A nanobody against an Ideonella adhesin

An asparagine in a loop of this Ideonella adhesin offered a binder polar contacts right beside a patch of valine, leucine and threonine on the neighbouring strands. The structures and binding outcomes described here were all computed, and none was checked by experiment.

Target sequence: MSKLSTSLVAIAALLALSTAAQAQSIRVKCEKRADRSTASIDGTNLIPGTYSAVLTSGPNTAQAAARATVGDEVGFDFSSQQRDIRRGATPLSTTFITGGQATGTLLDANGQVVATQTARCRVR

Starting nanobody: QLQLVESGGGLVQAGGSMRLSCAASRNLILFTTGWHRQAPGKQRELVAKINLMKTKYADSVKGRFTISRDNTKNTVYLQMNSLKVEDTAVYYCAARDLLTKESYWGQGTQVTVSS

Predicted starting complex, target first:
């Protein structure tokens, strides 16, 4: 007669994730009209420092100039419109956005990817 | 899938200069790209690498070699000045995708420095 004794080796090897800090995050917004392409890449909950951003849509890429955070946030604007470019937006062609979507990628001072997000663009 | 094709290698006298080029099949903006070399009987070693934010050089080449990248031409360059016999090696172009972490390698180009 064999009784299986179940040893209570309840290993509480739970996923002990030390979640001391808020996750870094990214928000990408974009819009396509017949005569314009615009987008923004916003990072939040960042380690204060210098960041850059890359916007991609289909075969098209645009790199923003690096910027320091204000607090734990940084933002990057992209536009085909001269008014916006004069105000500091990264230049895009009017046809930059293809396929109704764009991907934003946020990079730290070492060129490592912090966050990336693909957004459906508003098409008007 | 990224294809890398090196060119510009060959024979050069010590003290001379040479420029290597690496043409990529896609844009490199979200890649770390660079050059490695392997001399006969030695392990492959990093020579130089470049991404959007930083460059890095092996100590043995600092001040003599310059890496650059033209993202509009999908091309990485290595300018090699003041060449020494110990720079003789097969030079490989390499790229690592910053998102997927996948690595891609060219087939290499021979650089021979004669005394």
């Amino acid at each position: 007669m064999s009784k299986l004794s179940t040893s209570l080796v309840a290993i509480a090897a739970l996923l002990a994730l030390s979640t001391a800090a808020q996750a870094q995050s990214i928000r990408v917004k974009c819009e396509k009209r017949a005569d314009r392409s615009t987008a923004s890449i916003d990072g939040t909950n960042l380690i204060p420092g210098t960041y850059s951003a890359v916007l991609t849509s289909g075969p098209n890429t645009a790199q923003a100039a690096a910027r320091a955070t204000v607090g734990d946030e940084v933002g990057f604007d992209f536009s085909s419109q001269q008014r916006d470019i004069r105000r500091g937006a990264t230049p895009l062609s009017t046809t930059f956005i293809t396929g109704g979507q764009a991907t934003g990628t946020l990079l730290d001072a070492n060129g490592q990817v912090v966050a990336t997000q693909t957004a459906r663009c508003r098409v008007r | 899938q990224l294809q890398l094709v090196e060119s510009g290698g060959g024979l050069v006298q010590a003290g001379g200069s040479m420029r290597l080029s690496c043409a990529a099949s896609r844009n490199l903006i979200l890649f770390t790209t660079g050059w490695h070399r392997q001399a006969p009987g030695k392990q492959r070693e990093l020579v130089a690498k470049i991404n959007l934010m930083k460059t890095k050089y092996a100590d043995s080449v600092k001040g003599r070699f310059t890496i650059s990248r033209d993202n509009t031409k999908n091309t990485v360059y290595l300018q090699m000045n003041s060449l020494k016999v110990e720079d003789t090696a097969v030079y490989y172009c390499a790229a690592r995708d910053l998102l997927t972490k996948e690595s891609y390698w060219g087939q290499g180009t021979q650089v021979t420095v004669s005394s």

Numbering runs sequentially along each chain, following no antibody scheme. Initially, the binder's CDR1 laid Ile29 and Leu30 on the strands, CDR2 reached from there to the target's Asn110, and Leu99 in CDR3 met the target's Val113. Each mutant was compared with its parent, the best design up to that point.

Leucine in place of Thr33, in CDR1, was predicted to be favorable for binding and was carried forward. Neither side chain touched the target steadily, and binder Leu30 lost its contact with target Leu107, so the contacts did not explain the gain.

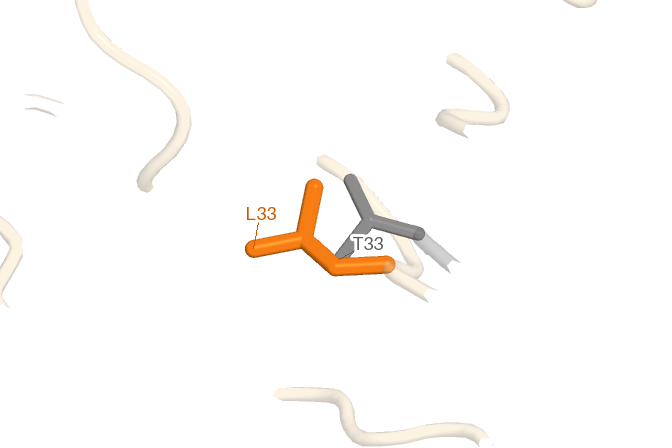
Leucine (orange) in place of Thr33 (gray), with no target residue (blue in other close-ups) near enough to draw. Dashes in these pictures mark polar contacts in a single prediction; a bond that most other predictions lack is treated as absent in the text.

With tyrosine in place of Leu98, in CDR3, the binder was predicted to bind far less tightly. Leucine had only grazed target Leu107, Gly111, Gln112 and Val113, yet the mutant could not be placed reliably. There may have been no room for a ring.

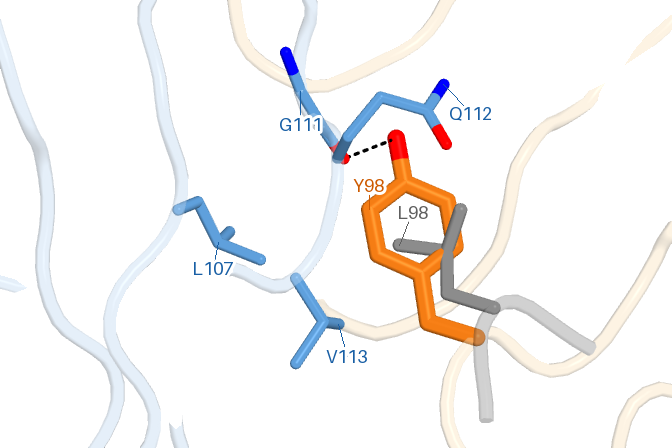
Tyrosine in place of Leu98, with target Leu107, Gly111, Gln112 and Val113.

Valine in place of Lys54, in CDR2, left the modelled hold neither tighter nor looser, and the parent stayed. Lysine had hydrogen-bonded to target Asn110 and rested against it. Valine kept only the packing, suggesting that the bond was dispensable.

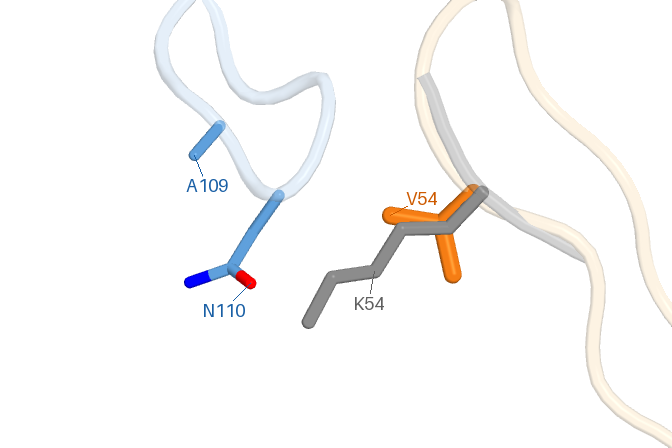
Valine in place of Lys54, with target Ala109 and Asn110.

Phenylalanine in place of Leu98 greatly weakened predicted binding. Leucine's light touch around the target loop gave way to an uncertain pose. As phenylalanine lacks tyrosine's hydroxyl, the ring itself seemed poorly tolerated.

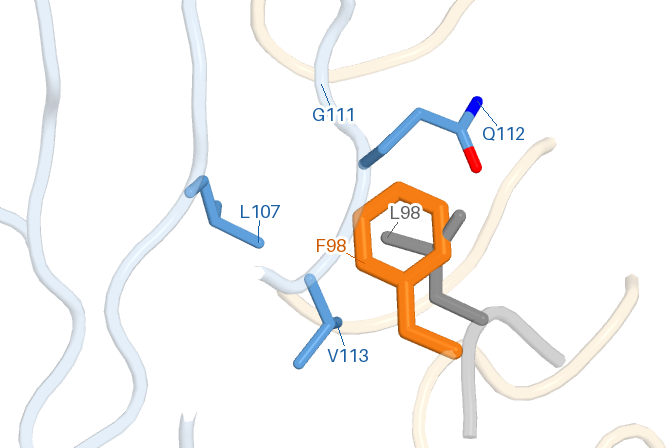
Phenylalanine in place of Leu98, beside target Leu107 and Gly111 to Val113.

With methionine in place of Leu52, in CDR2, the computed interaction was undermined. Methionine kept leucine's contacts with target Gln63 and Leu107 and added target Val54, while binder Ile29 reached Gln63 and Leu30 regained Leu107. The extra contacts did not explain the loss, though a more flexible side chain may cost more to immobilize.

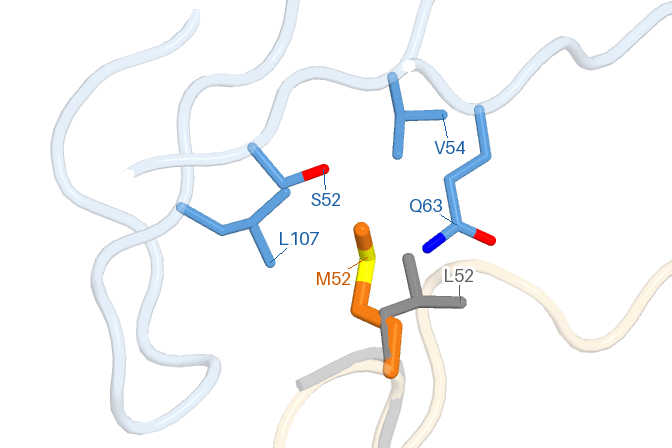
Methionine in place of Leu52, with target Ser52, Val54, Gln63 and Leu107.

Glycine in place of Lys54 seemed to hurt predicted binding badly, leaving no dependable pose. Since valine had been tolerated, the likely trouble was lost packing against target Asn110, or a slacker backbone.

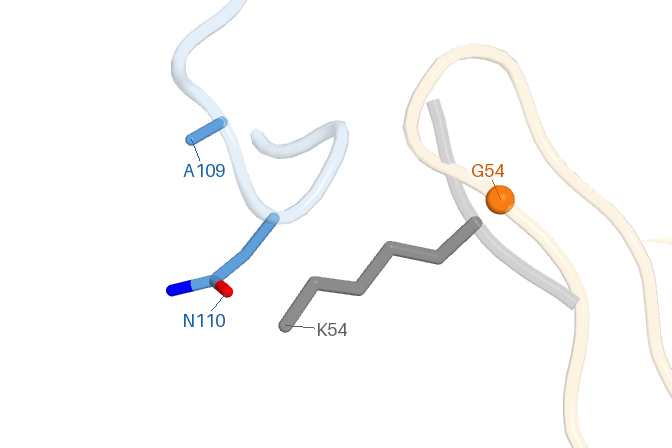
Glycine in place of Lys54, overlaid on the parent's pose, with target Ala109 and Asn110.

Serine in place of Leu30, in CDR1, was computed to be very unfavorable for binding. Leucine had covered target Val54 and Thr105, and the mutant found no convincing position. A small polar side chain probably could not bury that surface.

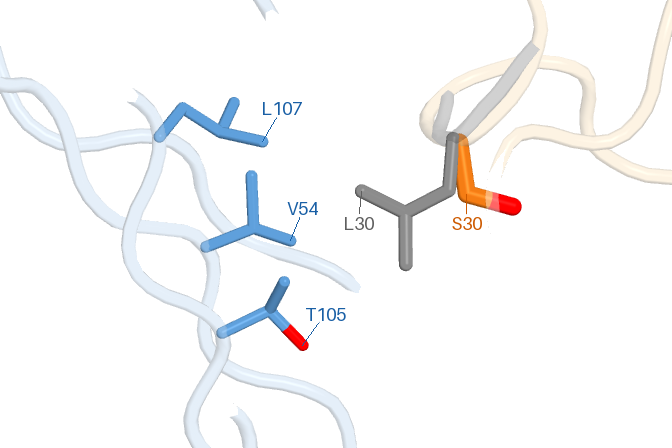
Serine in place of Leu30, overlaid on the parent's pose, with target Val54, Thr105 and Leu107.

With glutamine in place of Asn51, in CDR2, the binder was expected to bind much less tightly. Asparagine had hydrogen-bonded to the backbone of target Asn110 and lain against Gly111, whereas the mutant's placement was uncertain. The extra methylene presumably carried the amide out of position.

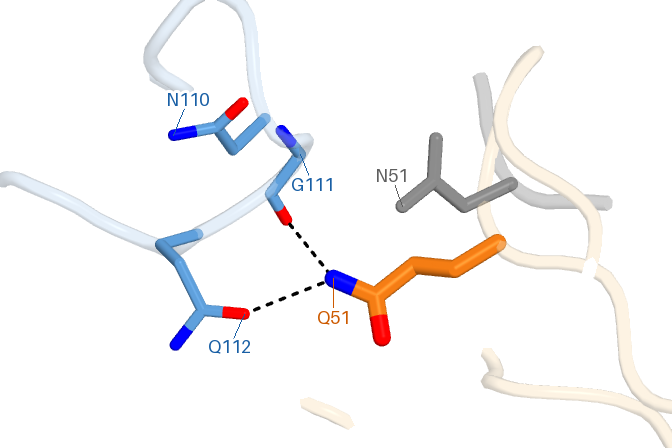
Glutamine in place of Asn51, with target Asn110, Gly111 and Gln112.

Histidine in place of Asn27, in CDR1, left the predicted hold about the same and was not kept. It turned a glancing contact with target Thr61 into packing, and binder Leu30 regained target Leu107, without evident benefit.

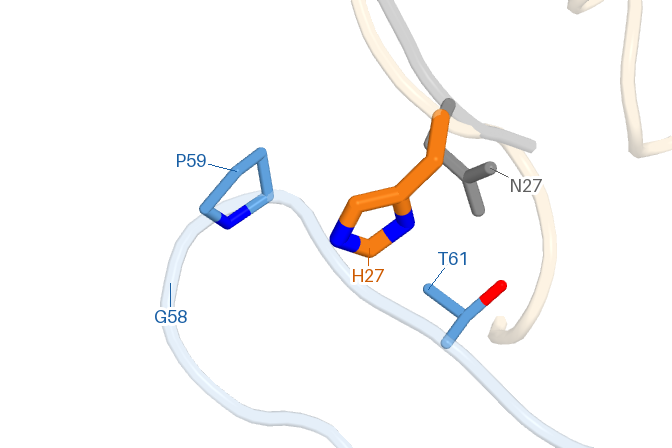
Histidine in place of Asn27, with target Gly58, Pro59 and Thr61.

Isoleucine in place of Leu99 had no appreciable effect on modelled binding, so leucine stayed. Both leaned on target Val113, which apparently accepted either branching pattern.

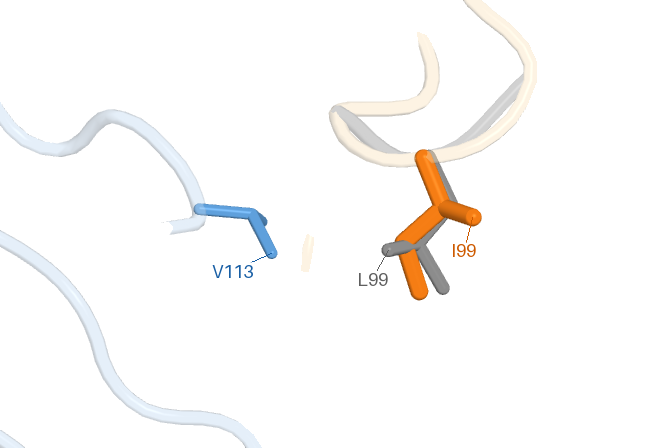
Isoleucine in place of Leu99, with target Val113.

With isoleucine in place of Leu30 and tyrosine in place of Asn51, the predicted interaction was severely undermined. The old residues had engaged target Val54 and Thr105 and the Asn110 backbone, but now no trustworthy pose emerged. Either replacement could have been responsible.

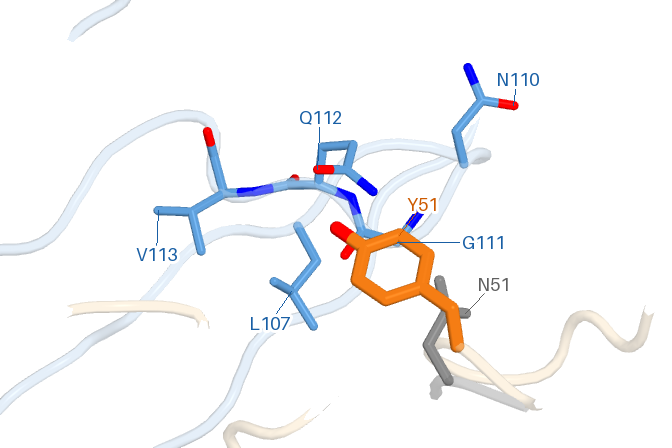
Tyrosine in place of Asn51, overlaid on the parent's pose, with target Leu107 and Asn110 to Val113.

Asparagine in place of Ile29, together with proline in place of Leu30, seemed to hurt computed binding greatly. The original pair had covered target Val54, Thr61 and Thr105, and the mutant had no settled position. Added polarity, a constrained backbone or both may have spoiled the fit.

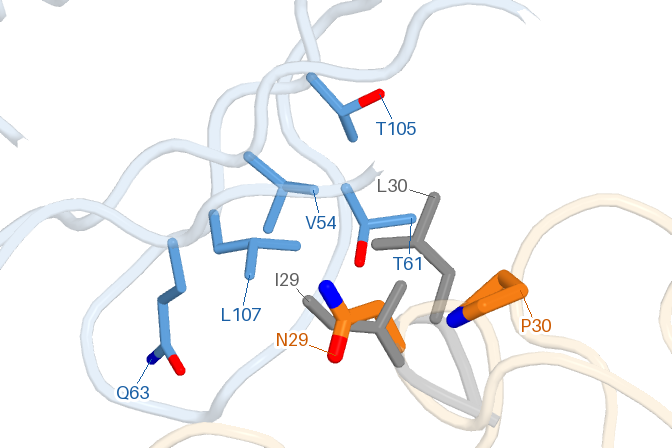
Asparagine and proline in place of Ile29 and Leu30, overlaid on the parent's pose, near target Val54, Thr61 and Thr105.

Phenylalanine in place of Ile29, with isoleucine in place of Leu98, was predicted to be strongly unfavorable. One added bulk where Ile29 had met target Val54 and Thr61, and the other moved a branch beside the target loop. The pose became unreliable, and the two effects could not be separated.

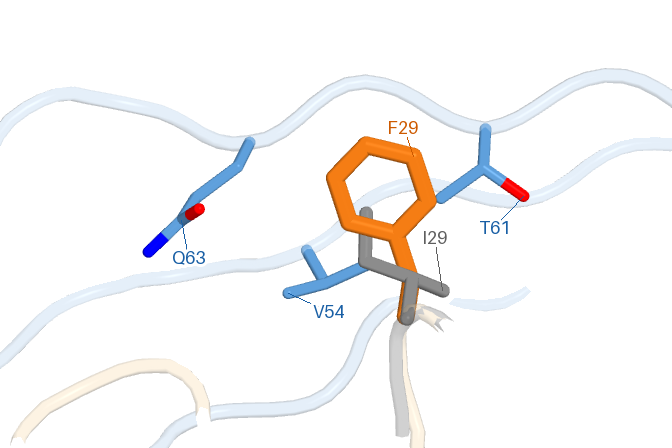
Phenylalanine in place of Ile29, with target Val54, Thr61 and Gln63.

With serine in place of Leu52 and lysine in place of Leu99, the modelled binder appeared to bind far less tightly. The first leucine had contacted target Gln63 and Leu107, the second Val113. No credible pose remained, plausibly because one or both polar replacements suited those largely greasy surfaces poorly.

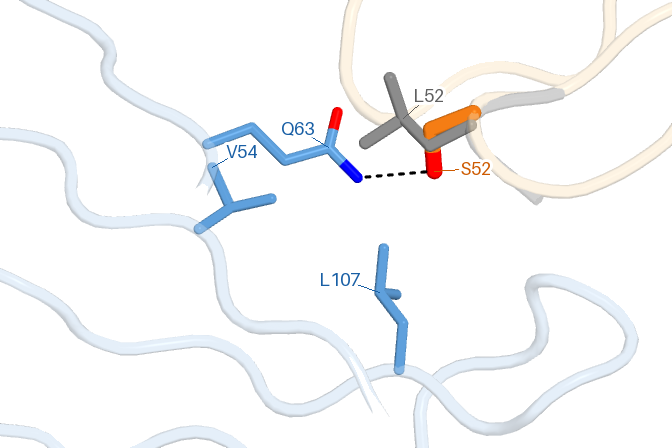
Serine in place of Leu52, with target Val54, Gln63 and Leu107.

Valine in place of Lys54, with threonine in place of Ser103 in CDR3, made the predicted hold tighter, and both entered the parent. Valine again lay against target Asn110 without the hydrogen bond, while neither residue at 103 made lasting contact. Valine alone had been neutral, so the gain probably came from threonine or the combination, for reasons the contacts did not reveal.

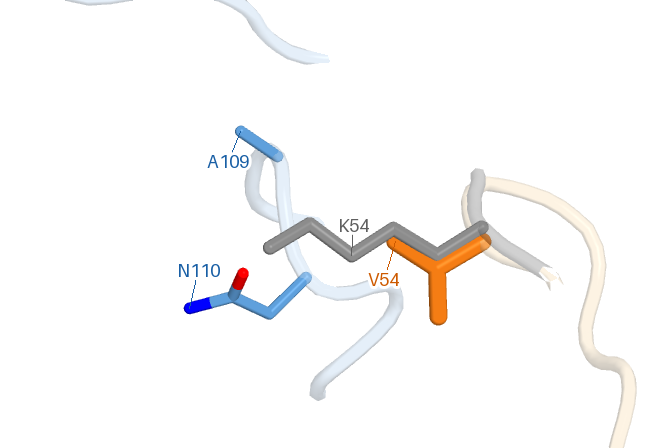
Valine in place of Lys54, beside target Ala109 and Asn110.

Aspartate in place of Asn51 sharply weakened predicted binding and left the pose in doubt. Aspartate matches asparagine in size but is charged and cannot donate a hydrogen bond, which the backbone of target Asn110 may have required.

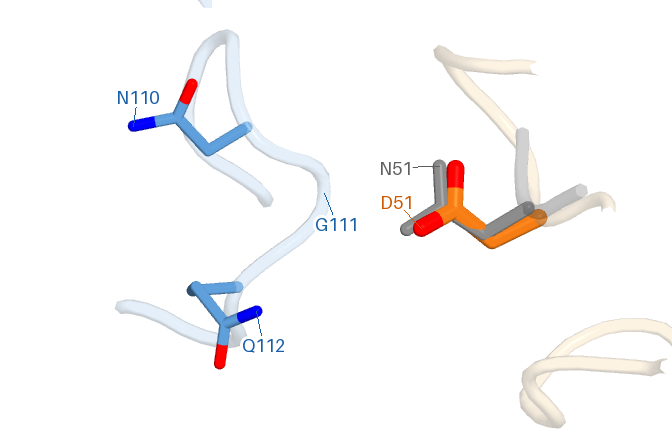
Aspartate in place of Asn51, with target Asn110, Gly111 and Gln112.

With glutamine in place of Ile29, the computed interaction was badly undermined. Glutamine stayed against target Thr61 and hydrogen-bonded to it, but let go of target Val54, while binder Leu30 lost target Thr105. The new bond apparently could not repay the lost hydrophobic packing.

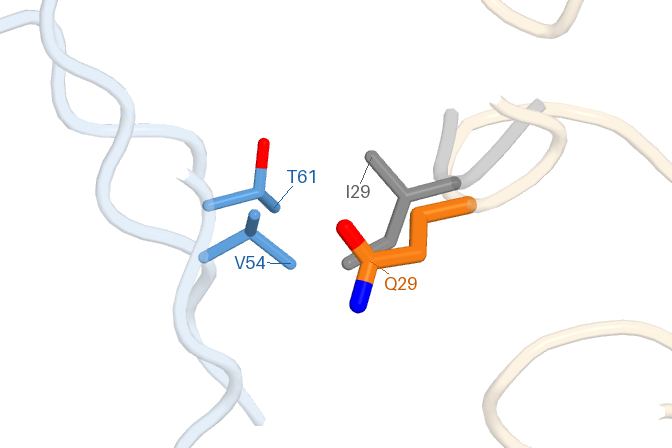
Glutamine in place of Ile29, with target Val54 and Thr61.

Glutamate in place of Arg96, in CDR3, seemed to help predicted binding and was kept. Neither residue contacted the target consistently, but binder Lys101 gained a hydrogen bond to target Gln112. The charge reversal may have helped to position that lysine.

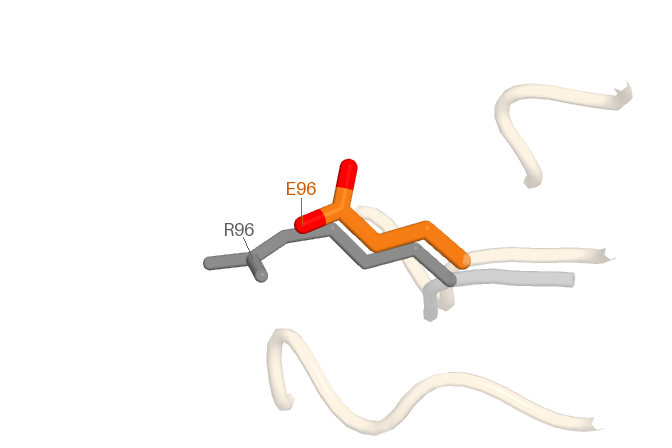
Glutamate in place of Arg96, with no target residue near enough to draw.

The best design therefore carried Leu33, Val54, Glu96 and Thr103. It was predicted to bind far better than the starting nanobody, although confidence in its modelled interface was only moderate.

Final sequence: QLQLVESGGGLVQAGGSMRLSCAASRNLILFTLGWHRQAPGKQRELVAKINLMVTKYADSVKGRFTISRDNTKNTVYLQMNSLKVEDTAVYYCAAEDLLTKETYWGQGTQVTVSS

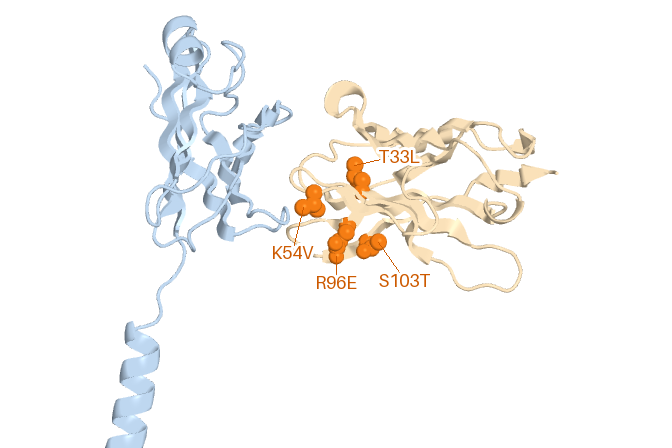
The final complex, with the target pale blue, the binder pale orange and the side chains changed from the start as orange spheres.

Overall, the predictions favored branched aliphatic side chains over the target's strands: binder Ile29 on Val54 and Thr61, Leu30 on Val54 and Thr105, and Leu52 on Gln63 and Leu107. Along the target loop, they favored asparagine at binder position 51 for the Asn110 backbone, valine or lysine at 54 against Asn110, leucine at 98, and leucine or isoleucine at 99 against Val113. Binder Lys101 bonded to Gln112, and Met53, never varied, lay against target Ser52, Asp108, Ala109 and Gly111.

The predictions disfavored polar residues at binder positions 29 and 30, methionine at 52, glycine at 54, aromatic rings at 98 and even close relatives of Asn51. Every gain included a replacement with no steady target contact, so the favored course was to preserve the hydrophobic contacts and the backbone hydrogen bond while varying the residues around them.